Target: KilA-N domain-containing protein, from Betaproteobacteria. Sequence (possibly one domain of the protein): MWARTALVTRTYPATGQALTFRADGWFNMTAAAQAFGRRLDNFWILPTTAEYLGALRESLKISELSTTKRGHHGGTWAHPKLAVFFARWLDVKFSVWCDMVIEELVRGATPSSDAFKGPSALGHSQPGFAAKH

Starting binder, a nanobody, with residues numbered sequentially along the chain: QVQLQESGGGLVQAGGSLRLSCAASGSISNVIAMGWYRQAPGKLRELVAAIPGDGRLKYADSVKGRFTISRDNAKNTVYLQMNSLKAEDTAVYYCNAVLRQGGSVQIYWGQGTQVTVSS

Here is the predicted structure of the unmutated complex.
């Protein structure tokens, strides 16, 4: 059930594009592909995509690495581990940024008793040196 | 659960033709794409041709004009017509299906069929 997770919008510094994540780190692949002028079908048909999905399912013991939603913010959403691999297909620097955002979100969504490094401490401000434009 | 079965491979002389077939069986619904891939010894597997559900065909540059992909939706079967075959087309050809099952994307492969083009 997807409906209870808040959405988070982050701006990719290199292009100024707004990208949407779930607070638990899932990532809207459809919106990202559109933002980069790419067709998502071209990702699914890559041999490396099939290999990566198989390895992820085996390693994580989970069956659902993506899900599709209709309506507002609709499209195909990716599990955090798939999202970074997908982002690299779009652009390698973008994938590094996505990895940092997702790590921040996933860490903030995981309960931790007396977490000294709360969400504000987890947030590396995105280092400008990785997005040189 | 989905199974893919390739057929139609074999030995053929350069300039000849072959038609590959891939029958998909099992719980088939919501096909995102089906296609053909190939792998020659010592090389990475590469896309040959794909037919997404929206019908926008995709071909590798090396096969355009010689190969034609088609699909029979009623039989859940995809075909690859290979004409004007060249020695460099020698490879194991794999069928692939990308399906949406339970809101998730699942990717299936066949076991492959050998195509050998002799000069």
């Amino acid at each position: 059930m997807w409906a209870r997770t808040a959405l988070v919008t982050r701006t990719y510094p290199a292009t100024g594009q707004a990208l949407t994540f779930r607070a638990d780190g899932w990532f809207n692949m459809t919106a990202a592909a559109q933002a980069f002028g790419r067709r998502l079908d071209n990702f699914w048909i890559l041999p490396t995509t099939a290999e990566y999905l198989g390895a992820l399912r085996e390693s994580l013991k989970i069956s659902e690495l993506s899900t599709t939603k209709r309506g507002h913010h609709g499209g195909t959403w990716a599990h955090p581990k798939l999202a970074v691999f997908f982002a690299r297909w779009l652009d390698v620097k973008f994938s590094v940024w996505c990895d940092m955002v997702i790590e921040e979100l996933v860490r903030g969504a995981t309960p931790s008793s007396d977490a000294f490094k709360g969400p504000s401490a987890l947030g590396h401000s995105q280092p400008g040196f990785a997005a040189k434009h | 659960q989905v199974q893919l079965q390739e057929s139609g491979g074999g030995l053929v002389q350069a300039g000849g033709s072959l038609r590959l077939s891939c029958a998909a069986s099992g719980s088939i619904s919501n096909v995102i794409a089906m296609g053909w891939y190939r792998q020659a010894p010592g090389k990475l597997r590469e896309l040959v041709a794909a037919i997404p559900g929206d019908g926008r065909l995709k071909y590798a540059d090396s096969v355009k004009g010689r190969f034609t992909i088609s699909r029979d939706n009623a039989k859940n079967t995809v075909y690859l017509q290979m004409n004007s075959l060249k020695a460099e087309d020698t490879a194991v050809y794999y069928c692939n299906a990308v399906l949406r099952q339970g809101g998730s994307v699942q990717i299936y492969w066949g076991q492959g069929t050998q195509v050998t083009v002799s000069s």

Every structure and every binding outcome below is computed by a structure prediction model; no assay has measured any of them.

## Candidate 1: Lys58 to Gly

Logged: Lys58 to Gly, a single change in CDR2. Predicted affinity for the target: worsened. The starting binder remains the parent. There, Lys58 lies against Ile45, a residue on a target helix. The model finds no clear placement for the variant, so its contacts cannot be read. Glycine has no side chain with which to cover Ile45, which may be the reason.

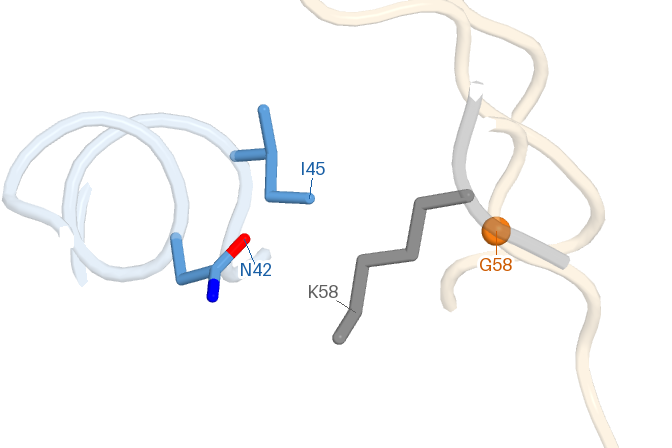
Close-up of Lys58 to Gly, with the old side chain in gray, the new residue in orange and target residues Asn42 and Ile45 in blue. Throughout, dashed lines are the polar contacts of just the one model drawn; the text counts only contacts that most of the models share.

## Candidate 2: Pro52 to Ser, Asp54 to Phe, Arg100 to Tyr, Gly102 to Ala

Probably, these four changes, two in CDR2 and two in CDR3, leave the binder binding the target less tightly. The parent is kept. Its Asp54 forms a salt bridge with target Arg39, though it also sits near the like-charged Asp41. Its Arg100 hydrogen-bonds to and packs against target Thr68, while Pro52 and Gly102 make only marginal contact, with Asp41 and Glu64. None of the replacements can be placed with confidence. Phenylalanine carries no charge to pair with Arg39, a plausible part of the loss, but the four changes are not separated.

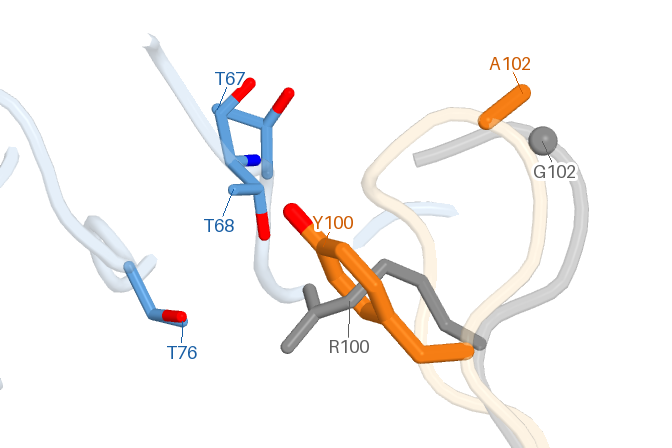
Close-up of Arg100 to Tyr and Gly102 to Ala, with the variant laid onto the earlier design's pose, near target residues Thr67, Thr68 and Thr76.

## Candidate 3: Arg56 to Glu, Gly103 to Tyr, Val105 to Thr, Gln106 to Leu

Once these changes are made, the binder is predicted to grip the target more loosely than the parent does, so the parent stays. In it, CDR2 residue Arg56 packs on target Arg39 despite their like charges. In CDR3, Gly103 pairs backbone to backbone with Thr68, and Val105 packs on Trp44 while its backbone hydrogen-bonds to Ser66. Gln106 only grazes Arg57 and Ser63. The variant's pose is too uncertain to show what replaces these contacts. Threonine is more polar than valine and may suit Trp44 less well, although any of the four changes could be responsible.

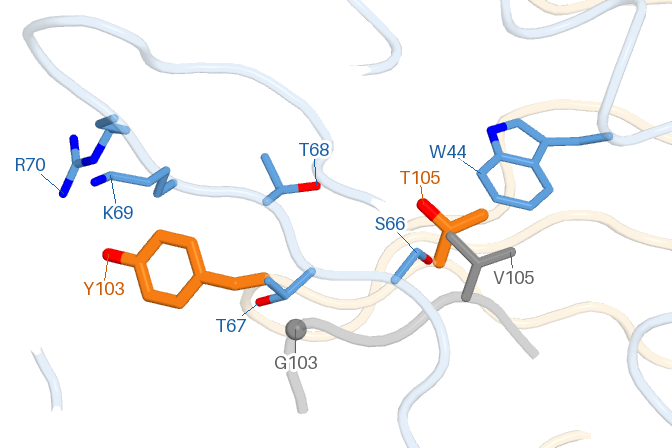
Close-up of Gly103 to Tyr and Val105 to Thr, with target residues Trp44, Ser66, Thr67, Thr68, Lys69 and Arg70.

## Candidate 4: Arg56 to Lys, Arg100 to Ile, Ser104 to Ala, Val105 to Thr

These four changes, when placed in the parent, unfavorably shift predicted binding to the target. They are not carried forward. The parent's Arg56 lies on target Arg39, Arg100 hydrogen-bonds to Thr68, Ser104 packs on Glu64, and Val105 covers Trp44. Again the model offers no reliable pose for the variant, so the fate of each contact is unknown. Alanine lacks serine's hydroxyl group and may be poorer company for the charged Glu64, but this is only one possible contributor among four.

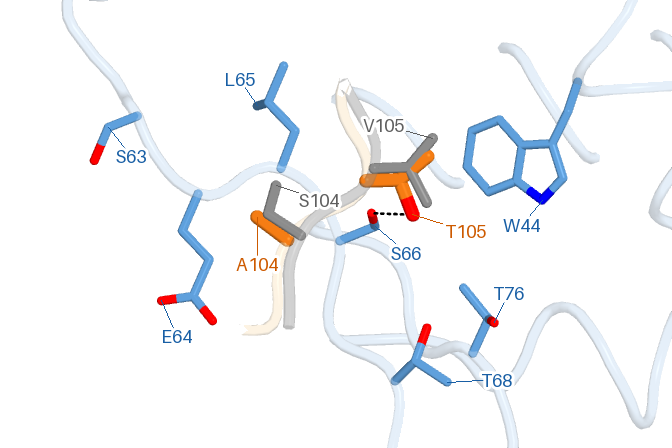
Close-up of Ser104 to Ala and Val105 to Thr, with target residues Trp44, Ser63, Glu64, Leu65, Ser66, Thr68 and Thr76.

## Candidate 5: Val98 to Ile

Versus the parent, the Val98 to Ile candidate is probably the stronger binder, by a large predicted margin. It becomes the new parent. Residue 98 is in CDR3, where valine packs on target Trp44. Isoleucine keeps that contact and also reaches Ile45 on the same helix. The slightly larger hydrophobic side chain probably covers more of this greasy patch.

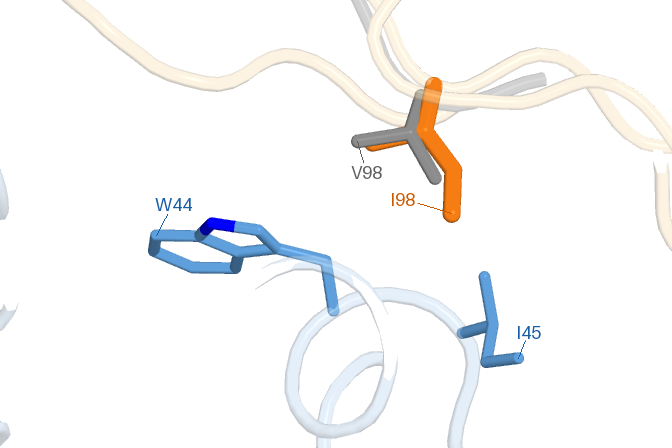
Close-up of Val98 to Ile beside target residues Trp44 and Ile45.

## Candidate 6: Pro52 to Ile

Predicted binding to the target after Pro52 to Ile: improved, tentatively. The change is kept, and the parent now carries Ile52 and Ile98. In CDR2, proline rests on target Asp41; isoleucine does the same and adds contact with Ile45. Neighboring Ala50 of the binder gives up its own contact with Ile45. The likely benefit is a larger, more flexible hydrophobic side chain next to Ile45, which appears to outweigh that loss.

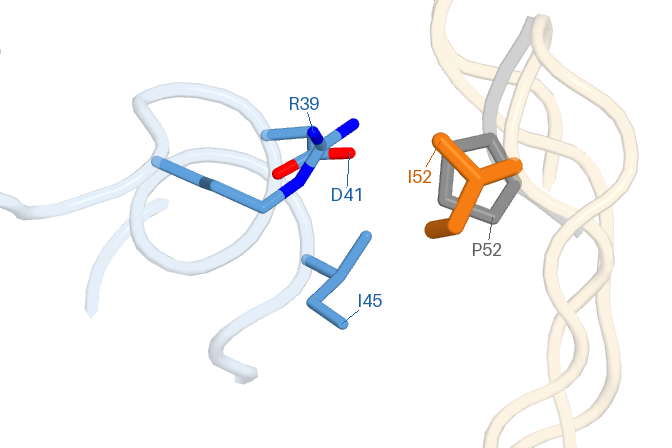
Close-up of Pro52 to Ile, with target residues Arg39, Asp41 and Ile45.

## Candidate 7: Gln106 to Leu

Logged: Gln106 to Leu. Predicted affinity for the target: maintained. With no gain to carry forward, the parent is unchanged. Glutamine at this CDR3 position lies at the margin of the interface, lightly touching target residues Arg57 and Ser63. Leucine keeps only the light touch on Arg57. A side chain with so little contact probably has little influence, whether polar or hydrophobic.

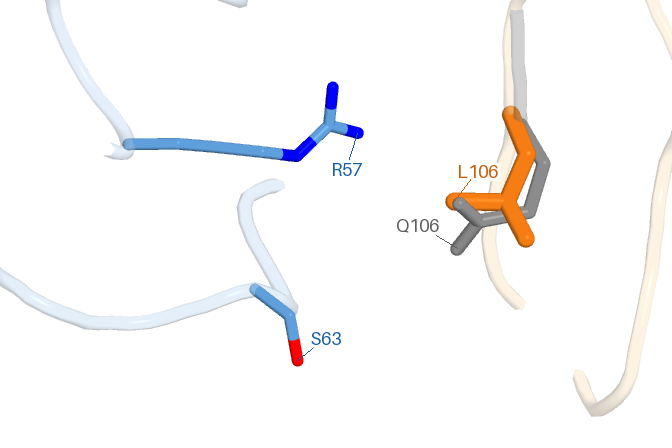
Close-up of Gln106 to Leu near target residues Arg57 and Ser63.

## Candidate 8: Gly103 to Ser, Val105 to Ile, Gln106 to Asn, Ile107 to Pro

Probably, these four CDR3 changes leave the binder binding the target far less tightly. The parent stays. Its Gly103 makes backbone hydrogen bonds to target Thr68; Ser103 loses them, instead hydrogen-bonding to Glu64 and packing on Thr67. Ile105 retains valine's packing on Trp44 and its backbone hydrogen bond to Arg57, and Asn106 gains a hydrogen bond to Arg57. Ile107 packs on Ala50 and Leu53, whereas Pro107 reaches only Ala50. Proline's smaller side chain may fill that hydrophobic spot less well, but the damage cannot be assigned to one change.

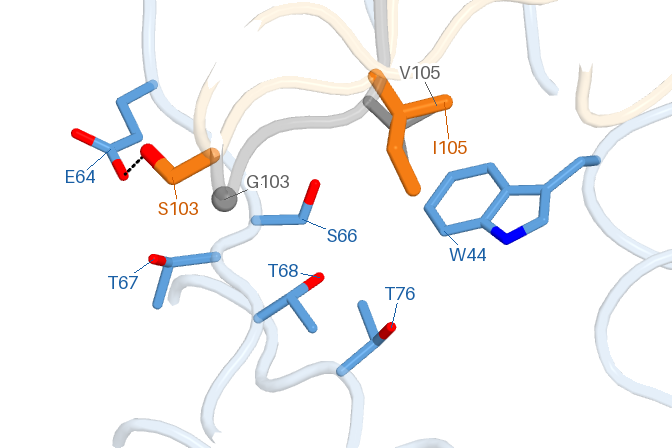
Close-up of Gly103 to Ser and Val105 to Ile, with target residues Trp44, Glu64, Ser66, Thr67, Thr68 and Thr76.

## Candidate 9: Gly103 to Leu

Once Gly103 to Leu is made, the binder is predicted to grip the target more loosely than the parent does. Glycine is retained. Here the change stands alone, and the backbone hydrogen bonds between CDR3 residue 103 and target Thr68 survive it. The listed contacts therefore do not explain the loss.

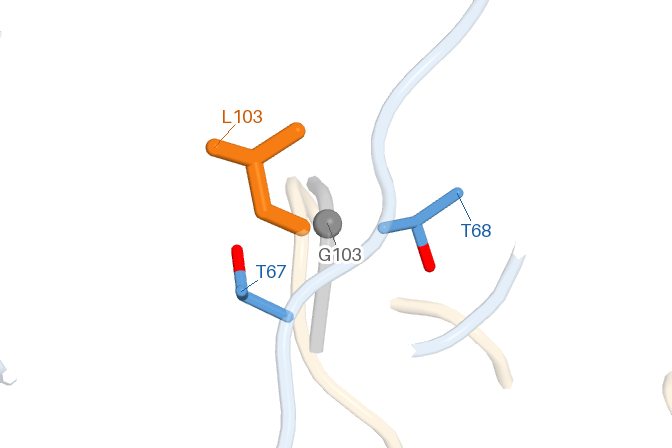
Close-up of Gly103 to Leu, with target residues Thr67 and Thr68.

## Candidate 10: Asp54 to Glu, Arg56 to Gly, Ser104 to Met, Val105 to Ile

These four changes, when placed in the parent, shift predicted binding to the target strongly in the unfavorable direction. The parent is kept. In CDR2, its Asp54 pairs with target Arg39 and its Arg56 with target Asp41, two salt bridges between opposite charges. Neither Glu54 nor Gly56 holds a steady contact. In CDR3, Met104 packs on Glu64, which serine touches only lightly, and Ile105 keeps valine's contacts. Binder Ile32 also gains contact with Asp41. Glycine has no charge to offer Asp41, which probably contributes to the loss, though the changes are not tested apart.

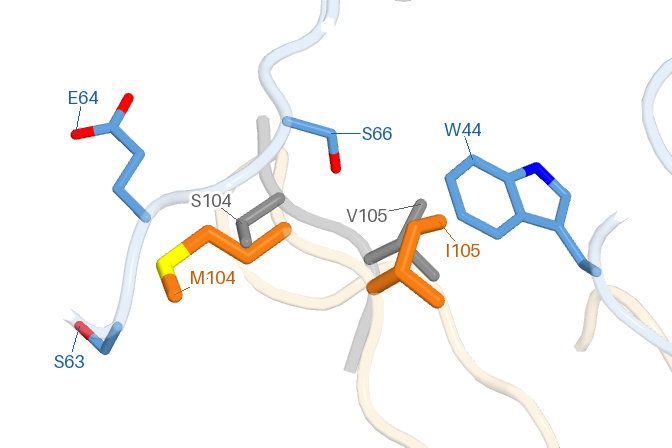
Close-up of Ser104 to Met and Val105 to Ile, with target residues Trp44, Ser63, Glu64 and Ser66.

## Candidate 11: Val105 to Ala

Versus the parent, the Val105 to Ala candidate is probably the weaker binder, and valine stays. Alanine still packs on target Trp44, and the backbone at this CDR3 position still hydrogen-bonds to Arg57, now to Ser66 as well. The side chain of binder Ser104 also gains a hydrogen bond to the backbone of Ser66. The added hydrogen bonds do not rescue the prediction; alanine's smaller side chain may simply cover Trp44 less well.

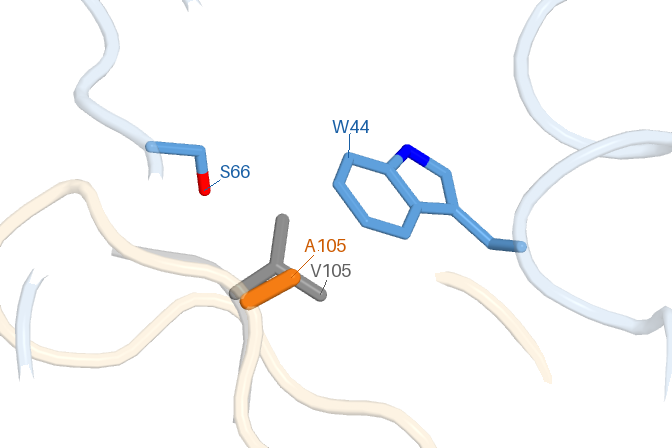
Close-up of Val105 to Ala, with target residues Trp44 and Ser66.

## Candidate 12: Ile32 to Phe, Ile52 to Arg, Asp54 to Ile, Arg56 to Tyr

Predicted binding to the target after these four changes: reduced, tentatively, but by a large margin. The parent is unchanged. Its CDR1 residue Ile32 packs on target Trp44, and in CDR2 Ile52 packs on Asp41 and Ile45. Asp54 and Arg56 form their salt bridges with Arg39 and Asp41. The variant has no dependable pose, so its contacts remain unknown. Isoleucine and tyrosine cannot replace the two charges that form those salt bridges, a likely but unisolated cause.

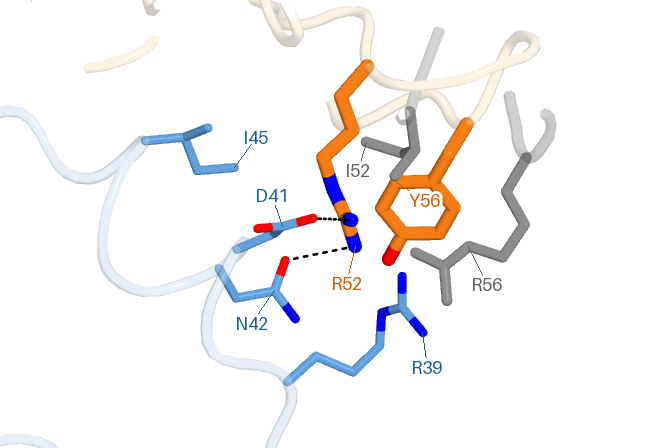
Close-up of Ile52 to Arg and Arg56 to Tyr, with target residues Arg39, Asp41, Asn42 and Ile45.

## Candidate 13: Ile52 to Phe, Arg100 to Thr, Gly102 to Arg, Gln106 to Leu

Logged: one change in CDR2 and three in CDR3. Predicted affinity for the target: improved. All four are carried into the new parent. Phe52 packs on target Asp41 and Ile45, as isoleucine does. Arg100 gives up hydrogen bonds to Thr68 and Thr76, leaving Thr100 with a faint touch on Thr68. Residue 102 has no steady contact before or after, and Leu106 stays at the margin near Arg57. Elsewhere, binder Ile32 gains contact with Asp41, and the side chain of Ser104 hydrogen-bonds to the backbone of Ser66. Phenylalanine's larger aromatic surface may help against Ile45, but the gain belongs to the group.

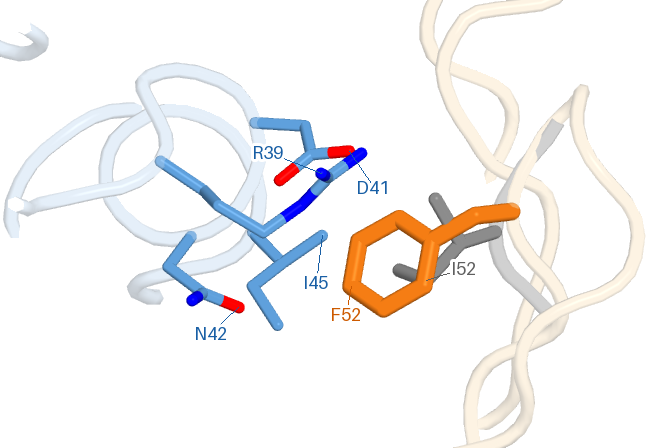
Close-up of Ile52 to Phe, with target residues Arg39, Asp41, Asn42 and Ile45.

## Candidate 14: Lys58 to Ser, Thr100 to Gly, Gly103 to Tyr, Ile107 to Val

Probably, these four changes leave the binder binding the target less tightly, and the parent is kept. Ser58 barely meets target Ile45, where lysine packs. Gly100 loses even threonine's slight contact with Thr68. Tyr103 packs on Glu64 but forfeits the backbone hydrogen bonds to Thr68, and Val107 keeps Ala50 but not Leu53. Hydrogen bonds from binder residues 104 and 105 to Ser66 also disappear, as does Trp109's packing on Ala50. Serine is shorter than lysine and probably covers Ile45 less well, though it is one change among four.

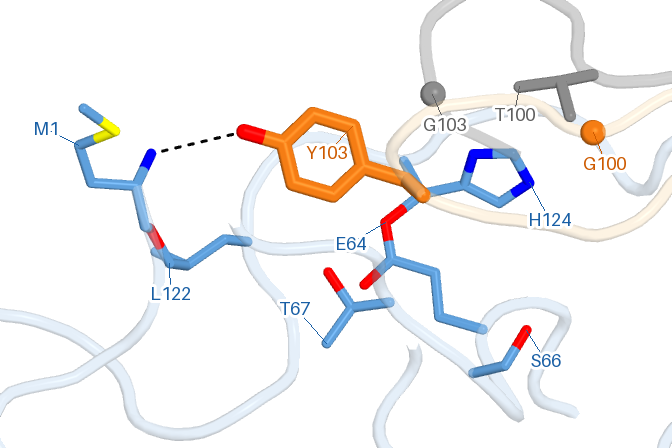
Close-up of Thr100 to Gly and Gly103 to Tyr, with the old binder laid onto the new pose, near target residues Met1, Glu64, Ser66, Thr67, Leu122 and His124.

## Candidate 15: Ile98 to Leu

Once Ile98 to Leu is made, the binder is predicted to grip the target far more loosely than the parent does. Isoleucine stays. Leucine at this CDR3 position still packs on target Trp44 and Ile45, but binder Ile32 loses its contact with Asp41, and Asp54 no longer sits close to that residue. Leucine matches isoleucine in size but branches differently, so side-chain shape may matter here.

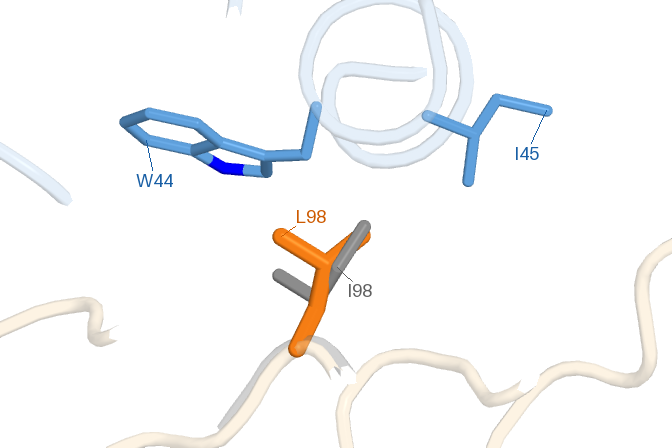
Close-up of Ile98 to Leu, with target residues Trp44 and Ile45.

## The best design

Candidate 13 is the overall best, predicted to bind far better than the starting binder. It differs from the start by Pro52 to Phe, Val98 to Ile, Arg100 to Thr, Gly102 to Arg and Gln106 to Leu. Its sequence: QVQLQESGGGLVQAGGSLRLSCAASGSISNVIAMGWYRQAPGKLRELVAAIFGDGRLKYADSVKGRFTISRDNAKNTVYLQMNSLKAEDTAVYYCNAILTQRGSVLIYWGQGTQVTVSS

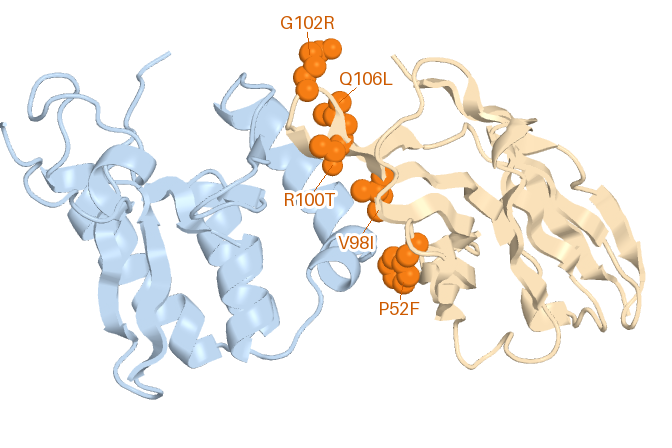
The whole complex of the final design, with the target in pale blue, the binder in pale orange and the side chains that differ from the start as orange spheres.

## What this target wants from a binder

The predictions favor a hydrophobic core over target residues Trp44 and Ile45. Position 98 has the firmest evidence: isoleucine is favored over both valine and leucine in single changes. Position 52 favors a bulky hydrophobic side chain. Isoleucine beats proline on its own, and phenylalanine arrives in a group that improves further, while serine and arginine appear only in groups that lose. Valine at 105 is favored over alanine; threonine and isoleucine there come only with losing groups. Lysine at 58 is favored over glycine, and probably over serine.

Beside this core, the predictions favor keeping charges matched: Asp54 with target Arg39, and Arg56 with target Asp41. Every group that alters either residue loses, including those with the charge-preserving swaps to Glu54 and Lys56, but neither position is tested alone.

Along the target strand, glycine at 103 is favored. Leucine loses by itself, and serine and tyrosine lose in groups. Isoleucine at 107 is best left to cover Ala50 and Leu53, since proline and valine both lose the Leu53 contact in weaker groups. Ser104 also looks worth keeping, with less certainty.

Position 106 tolerates leucine, and Arg100 appears dispensable, at least alongside the changes that accompany its replacement by threonine. Tyr37 and Trp109, framework residues that contact the target, are never varied, so their importance remains untested. The main things to avoid are small or polar replacements in the hydrophobic core and lost charges beside it.